# Antibody Fv variants against an ANR family transcriptional regulator

Target, an ANR family transcriptional regulator from Pasteurellaceae (possibly a single domain): MNDELAAISASYAQHNRYQHYAEKAVEAERKGNYKEAQDHWEVAKLSAKKTANRDWAEQRAEFCKRMHNKPF

Starting Fv: VH: QVQLVQSGAEVKKPGASVKVSCKASGYNFTKSLINWVRQAPGQGLEWMGEISSLTDFAYYDEKFQGRVTMTRDTSISTAYMELSRLRSDDTAVYYCARVPMGDTLSLDYWGQGTTVTVSS VL: DIQMTQSPSFLSASVGDRVTITCRASQSIEINLAWYQQKPEKAPKRLIYKASNLQSGVPSRFSGSGSGTEFTLTISSLQPEDFATYYCQQDYGDSLTFGQGTKLEIK

Structure prediction before any mutation:
Amino acid sequence: MNDELAAISASYAQHNRYQHYAEKAVEAERKGNYKEAQDHWEVAKLSAKKTANRDWAEQRAEFCKRMHNKPF
Amino acid sequence: QVQLVQSGAEVKKPGASVKVSCKASGYNFTKSLINWVRQAPGQGLEWMGEISSLTDFAYYDEKFQGRVTMTRDTSISTAYMELSRLRSDDTAVYYCARVPMGDTLSLDYWGQGTTVTVSS
Amino acid sequence: DIQMTQSPSFLSASVGDRVTITCRASQSIEINLAWYQQKPEKAPKRLIYKASNLQSGVPSRFSGSGSGTEFTLTISSLQPEDFATYYCQQDYGDSLTFGQGTKLEIK
């Protein structure tokens, strides 16, 4: 389990809105559904209270956006 | 023109369920969250939860967990809210509203509302 | 939950008046605040988002300001169509909560 997934899993028990959407975004990334993942990361970003979580969600949303828009 | 058109008024008995529909038009339905907000007679606004229009993934306010189910059918651009085990204090106007997936989670377009009356 | 408290709950004013409605959050919500107008038997309409951004199509006499815990909606010169109930809402927390409303009536 990679470090990003481990961090999200460790926080899941708190049932906060950030975790709710970040977990779904990670799930979508793993399935290659980058459009879905980007949308969920954008909601997670707007729901994040900690700067680290907000920055992480922003980076993941941008990554998913690039993956969705790539021709390959 | 963005429009959200809701199903008609409902009269229910305590213990029943109600399912309200919200049909979207004028935008890409899958690029939004649909929120549900209710307003009891003479009262303020109460957020119930939201559903991703792209998926069936819903996030509920804690007060309604266990009684509310939010779903959607992308083939007809329609969101649904079902509230079960109705009580007289569930009498309200139920609104759907859109979060447009931008830089805010606030609600830019609202449906016309659906009156649900639960007879005491 | 983040509690939103509006003041005043009721306001009587005349056409042409300048009015200010205040909204206080129980904790910092940064700029994650919206203002809505609701007329009787109608759905709410978004006026302001992110504390100060005017929704397209909303008259420029409406403005919003504030950050953190204190926010204001200002109507610079009341028009007859502005008599309505106004709600603030935070979109920062885990639940989206509304203020209790400010009913603006004609004097």
């Amino acid at each position: 389990m990679n470090d990003e997934l481990a961090a999200i899993s460790a926080s899941y028990a708190q049932h906060n809105r950030y975790q709710h959407y970040a977990e779904k975004a990670v799930e979508a990334e793993r399935k290659g559904n980058y459009k879905e993942a980007q949308d969920h990361w954008e909601v997670a970003k707007l729901s994040a209270k900690k700067t680290a979580n907000r920055d992480w969600a922003e980076q993941r949303a941008e990554f998913c956006k690039r993956m969705h828009n790539k021709p390959f | 023109q963005v429009q959200l058109v809701q199903s008609g008024a409902e009269v229910k008995k305590p213990g029943a369920s109600v399912k309200v529909s919200c049909k979207a038009s004028g935008y890409n339905f899958t690029k939004s969250l649909i929120n549900w907000v209710r307003q009891a007679p003479g009262q303020g606004l109460e957020w119930m939860g939201e559903i991703s229009s792209l998926t069936d993934f819903a996030y509920y306010d804690e007060k309604f967990q266990g009684r509310v189910t939010m779903t959607r059918d992308t083939s007809i651009s329609t969101a649904y809210m079902e509230l079960s085990r109705l009580r007289s204090d569930d009498t309200a106007v139920y609104y759907c509203a859109r979060v447009p997936m931008g830089d805010t989670l606030s609600l830019d377009y609202w449906g016309q509302g659906t009156t649900v009356t639960v007879s005491s | 939950d983040i509690q939103m408290t509006q003041s005043p709950s009721f306001l009587s004013a005349s056409v042409g008046d300048r009015v200010t409605i205040t909204c206080r959050a129980s904790q910092s919500i940064e700029i994650n605040l919206a203002w809505y107008q609701q007329k009787p038997e109608k759905a709410p309409k978004r006026l302001i988002y992110k504390a100060s951004n005017l929704q397209s199509g909303v008259p420029s006499r409406f403005s919003g300001s504030g950050s953190g815990t204190e926010f204001t909606l200002t109507i610079s010169s009341l028009q007859p169509e502005d008599f309505a109930t106004y709600y603030c809402q935070q979109d920062y927390g885990d639940s989206l909560t509304f203020g209790q409303g400010t009913k603006l009536e004609i004097k």

The site was largely helical. In the starting design, CDR-H2 met Arg17, His20, Tyr21, Lys24 and Glu36 of the target, and CDR-H3 covered the nonpolar Val43 and Leu46. The light chain faced Asn16 and the basic Arg17, Lys49 and Arg54.

All structures and outcomes reported here were predicted by a structural model and, though plausible, have not been verified by measurement. Binder residues are labelled VH or VL, and unlabelled residues belong to the target. Numbering is sequential along each chain. Each design was compared with its parent, the best design up to that point.

## CDR-L3 and CDR-H2 around Arg17, His20 and His40

Design 1 combined VL Tyr92→Trp with VL Asp94→Arg, and computed binding went down. In the parent CDR-L3, VL Tyr92 lay against Lys49, while VL Asp94 formed a salt bridge to that lysine and a hydrogen bond to the Arg17 backbone. The variant could not be placed reliably. Reversing a charge beside these basic residues was a plausible cause, although the bulkier tryptophan may have contributed.

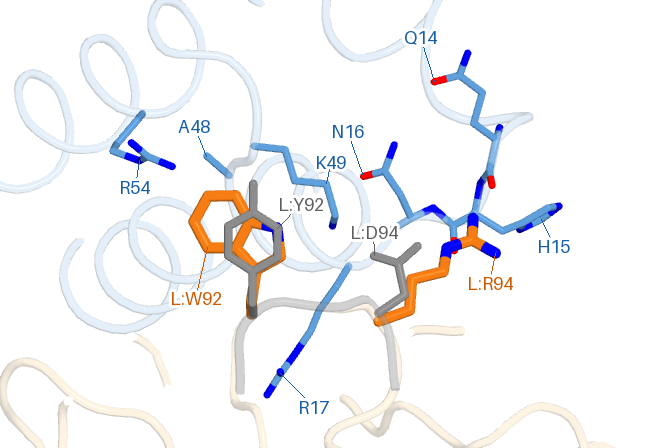
VL Asp94→Arg and VL Tyr92→Trp are overlaid on the parent pose near Asn16, Arg17 and Lys49, with old side chains gray, new ones orange and target residues blue. Dashes in these pictures mark polar contacts in a single prediction; the text counts only contacts that most of the models share.

In design 2, VH Phe57→Arg left predicted affinity about the same. The CDR-H2 phenylalanine had rested against His20 and Lys24, whereas arginine kept only Lys24 and brought like charges together. A new hydrogen bond from VH Ser52 to His40 may have offset this. The parent was retained.

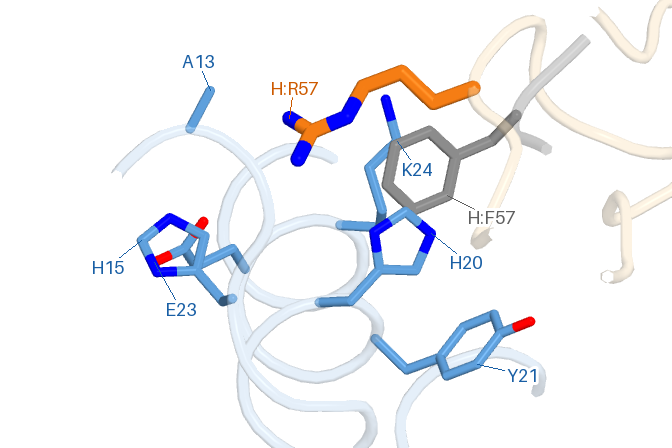
VH Phe57→Arg is shown with His20, Tyr21 and Lys24.

Design 3, VH Ser52→Leu, was favored by the calculation and became the parent. Serine had only grazed His40, but leucine lay against both Asp39 and His40, and nearby VH Leu54 gained contact with Lys35. The larger nonpolar side chain probably filled space between CDR-H2 and the helix.

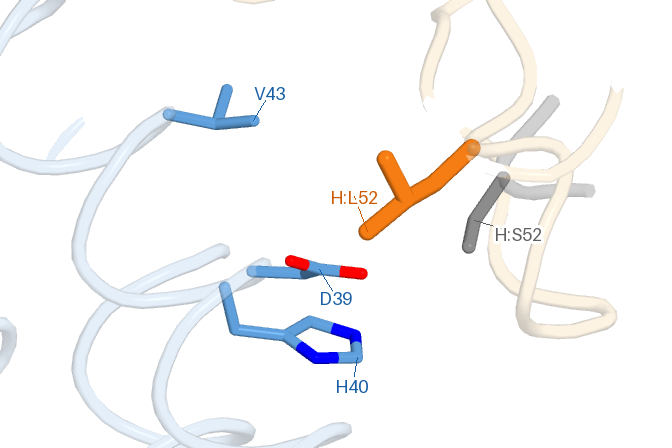
VH Ser52→Leu is shown with Asp39, His40 and Val43.

Design 4 paired VH Tyr59→Val with VL Tyr92→Glu and was expected to reduce affinity greatly. VH Tyr59 had spanned Arg17, His20 and Tyr21, and VL Tyr92 had contacted Lys49. No dependable pose emerged. Valine probably could not cover the same surface as the aromatic ring, but the effects of the mutations were not separable.

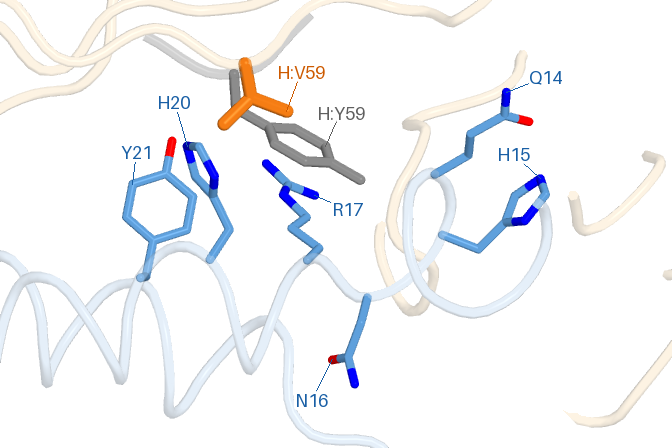
VH Tyr59→Val is overlaid on the parent pose beside Arg17, His20 and Tyr21.

With VH Phe57→Tyr, design 5 showed essentially unchanged computed binding and was not kept. Phenylalanine in this parent touched His20, Tyr21, Lys24 and His40, while tyrosine touched only Lys24. The backbone hydrogen bond from VH Ala58 to His20 disappeared, and one from VL Tyr92 to Lys49 appeared, perhaps compensating in part.

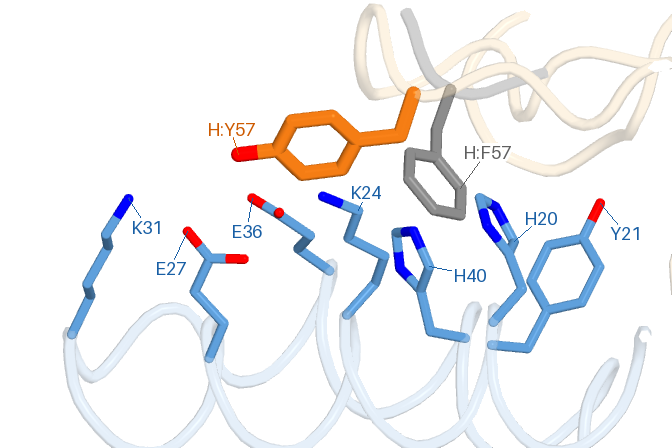
VH Phe57→Tyr is shown with His20, Tyr21, Lys24 and His40.

Design 6 carried VH Glu50→Tyr, which the calculation strongly disfavored. The CDR-H2 glutamate had formed a salt bridge with Arg17 and a hydrogen bond with Tyr21. The variant had no well-defined binding position, presumably because a bulky neutral ring could not replace that charge pairing.

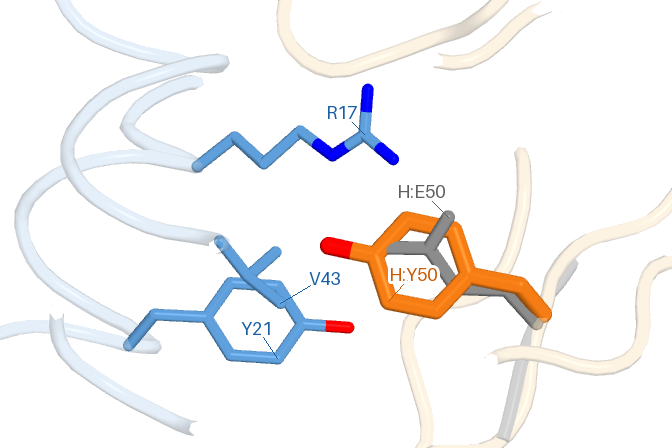
VH Glu50→Tyr is overlaid on the parent pose beside Arg17, Tyr21 and Val43.

## CDR-H3 and CDR-L3 around Val43, Leu46 and Lys49

Design 7 introduced VH Met101→Tyr and VL Asp94→Thr, and computed binding fell sharply. In CDR-H3, VH Met101 had lain across Asp39 and Val43. The new contacts were uncertain because the complex was not modelled reliably. Threonine lacked the charge to pair with Lys49, and the rigid tyrosine may have fitted poorly, so either could have been responsible.

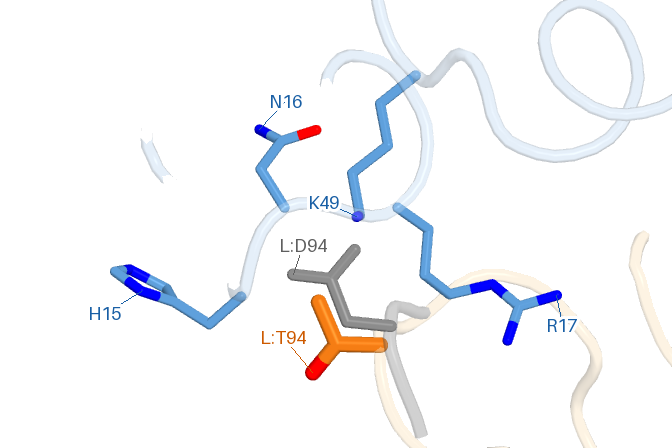
VL Asp94→Thr is shown with Asn16, Arg17 and Lys49.

Design 8 introduced VH Met101→Leu and VL Tyr92→Gly and was expected to enhance affinity. Leucine kept the Asp39 contact but not Val43, and glycine gave up Lys49, only skimming Leu46 and Ser47. The backbones of VL Asp91 and VL Gly93 gained hydrogen bonds to Arg17, while VL Asp94 and VL Leu96 lost their packing against it. Glycine may have let CDR-L3 adjust around the arginine, although neither mutation was tested alone. Both were carried forward.

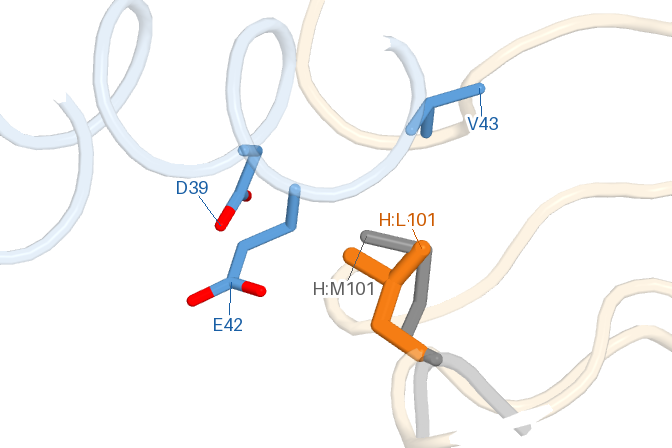
VH Met101→Leu is shown with Asp39, Glu42 and Val43.

In design 9, VH Leu105→Phe lowered computed binding. The CDR-H3 leucine had contacted Leu46, and phenylalanine reached Arg17, Val43 and Ser47 as well. However, VL Asp91 lost its hydrogen bond to Arg17, and VH Glu50 lost its packing against Tyr21. The ring appeared to gain surface at its neighbors' expense.

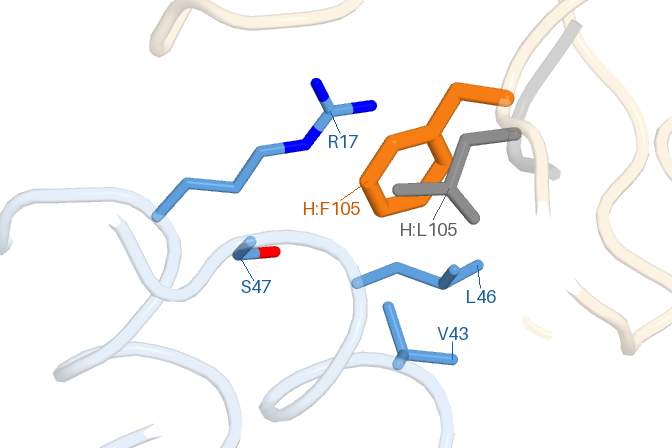
VH Leu105→Phe is shown with Arg17, Val43, Leu46 and Ser47.

Design 10, VH Thr104→Asn with VL Asp94→Trp, was heavily disfavored by the calculation. VH Thr104 had been at the edge of Leu46, and asparagine made no consistent contact. Tryptophan exchanged the Lys49 salt bridge for contacts with His15, Arg17 and His20, including a backbone hydrogen bond to His15. The Fv shifted, and VH Thr55 lost its packing against Glu36 and His40. The added bulk and missing charge at VL 94 may have driven this displacement.

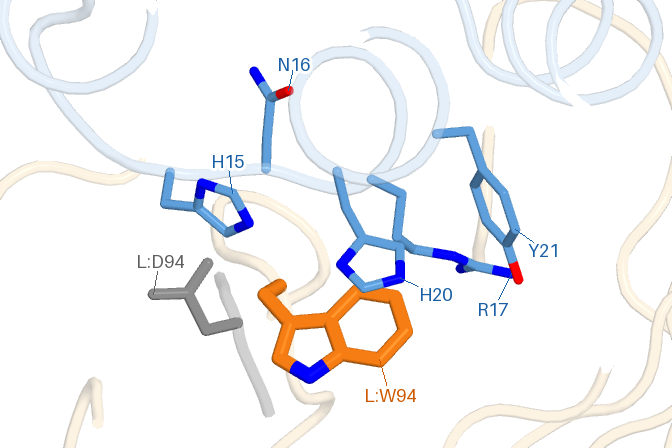
VL Asp94→Trp is shown near His15, Arg17 and His20, with the parent laid onto the variant's pose.

VH Leu105→Ile, in design 11, was expected to reduce affinity, so design 8 remained the parent. Isoleucine kept the Leu46 contact and added Arg17, but VL Asp91 and VL Gly93 lost their backbone hydrogen bonds to that arginine. As with phenylalanine, encroaching on Arg17 seemed to disturb its interaction with CDR-L3.

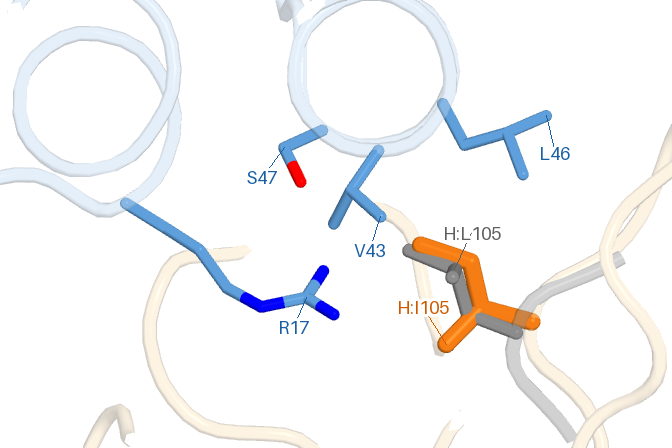
VH Leu105→Ile is shown with Arg17, Val43 and Leu46.

## CDR-H2 at His40 and the light-chain salt bridges

Design 12 combined VH Phe57→Thr with VH Ala58→Val, and computed binding went up. Threonine preserved the contacts with His20, Tyr21, Lys24 and His40 and added a hydrogen bond to His40. Valine retained the backbone hydrogen bond to His20. Elsewhere, VL Asp94 regained packing against Arg17, and VH Glu50 lost it against Tyr21. A compact hydroxyl side chain plausibly suited the histidine, but valine may have shared the credit. Both mutations entered the parent.

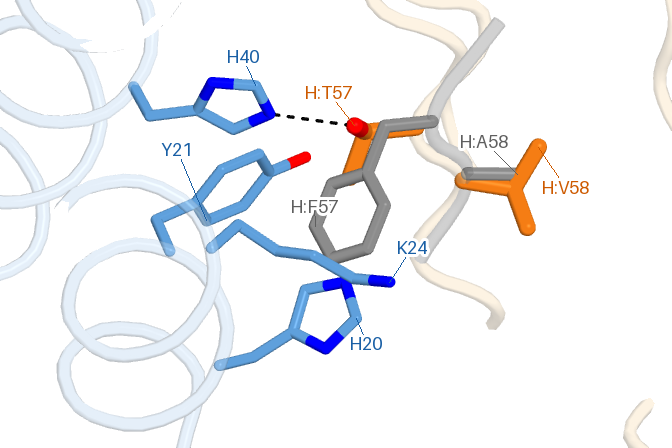
VH Phe57→Thr and VH Ala58→Val are shown with His20, Tyr21, Lys24 and His40.

Design 13 carried VH Thr55→Ser, which was expected to enhance affinity and was kept. Serine maintained the Glu36 contact and the His40 hydrogen bond but no longer pressed against the histidine, and VH Leu52 now reached Tyr21. Removing a methyl group may have let CDR-H2 settle more closely.

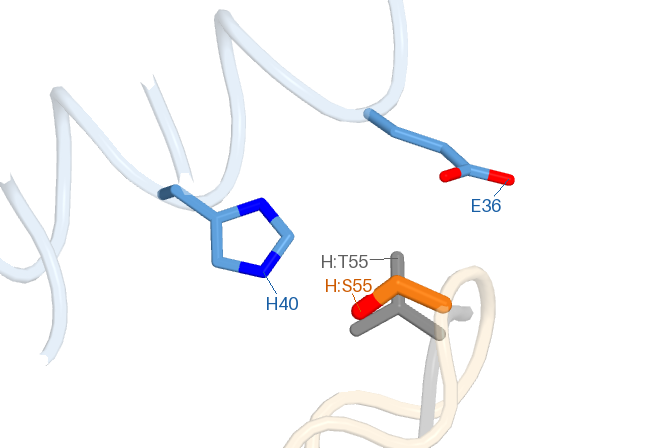
VH Thr55→Ser is shown with Glu36 and His40.

In design 14, VH Leu52→Val and VL Glu30→Asp left computed binding about level, and the parent stood. Valine retained Tyr21 and His40 but lost Asp39, while the shorter CDR-L1 acid lost the Arg54 salt bridge. VL Leu96 also left Arg17. Gains may have balanced these losses: VH Glu50 packed against Tyr21, VH Leu105 reached Val43, and the VL Asp91 backbone hydrogen-bonded to Arg17.

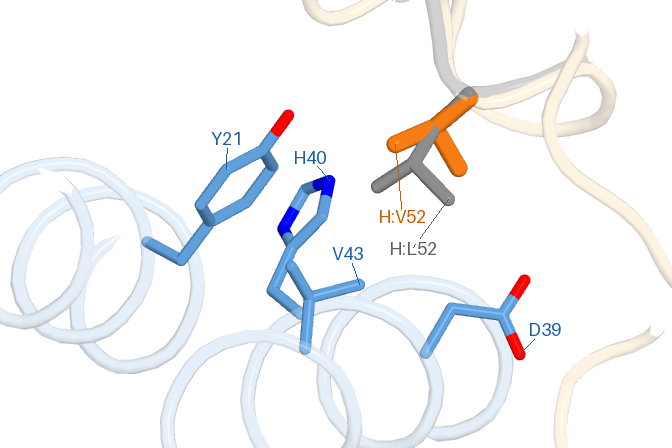
VH Leu52→Val is shown with Tyr21, Asp39 and His40.

Design 15, VH Leu52→Thr with VL Asp94→Gln, was disfavored by the calculation. Threonine lost Asp39 and only brushed Tyr21 and His40. Glutamine kept the hydrogen bond to the Arg17 backbone but lost the Asn16 contact and the Lys49 salt bridge. Looser packing, the missing charge or both could have explained the decline.

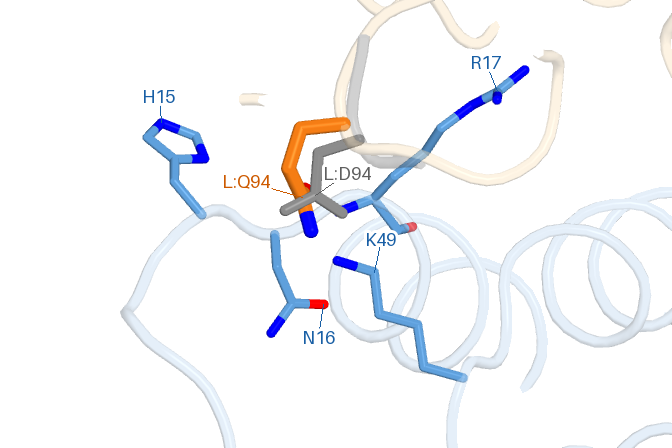
VL Asp94→Gln is shown with Asn16, Arg17 and Lys49.

## The whole interface

Design 13 was the best overall, with a confidently modelled interface and computed binding far above that of the start. It carried VH Ser52→Leu, VH Thr55→Ser, VH Phe57→Thr, VH Ala58→Val, VH Met101→Leu and VL Tyr92→Gly.

Final Fv: VH: QVQLVQSGAEVKKPGASVKVSCKASGYNFTKSLINWVRQAPGQGLEWMGEILSLSDTVYYDEKFQGRVTMTRDTSISTAYMELSRLRSDDTAVYYCARVPLGDTLSLDYWGQGTTVTVSS VL: DIQMTQSPSFLSASVGDRVTITCRASQSIEINLAWYQQKPEKAPKRLIYKASNLQSGVPSRFSGSGSGTEFTLTISSLQPEDFATYYCQQDGGDSLTFGQGTKLEIK

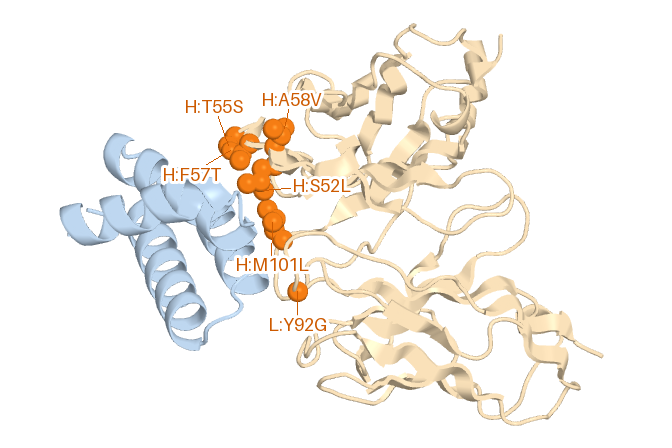
The final complex is shown with the target pale blue, the binder pale orange and side chains that differ from the start as orange spheres.

The predictions favored acidic side chains at VH 50 and VL 94, paired with Arg17 and Lys49 respectively. Every design that replaced VL Asp94 fared worse, although each carried a second mutation. Around His40, they favored a nonpolar residue such as leucine at VH 52 and small hydroxyl side chains at VH 55 and VH 57, the latter tested alongside VH Val58. Tyrosine at VH 59 spanned Arg17, His20 and Tyr21 and appeared worth keeping. Leucine suited VH 105 against Leu46, and VH Leu101 was favored together with VL Gly92. The calculations argued against removing either central acid or crowding Arg17, even when the new side chain touched more of the target.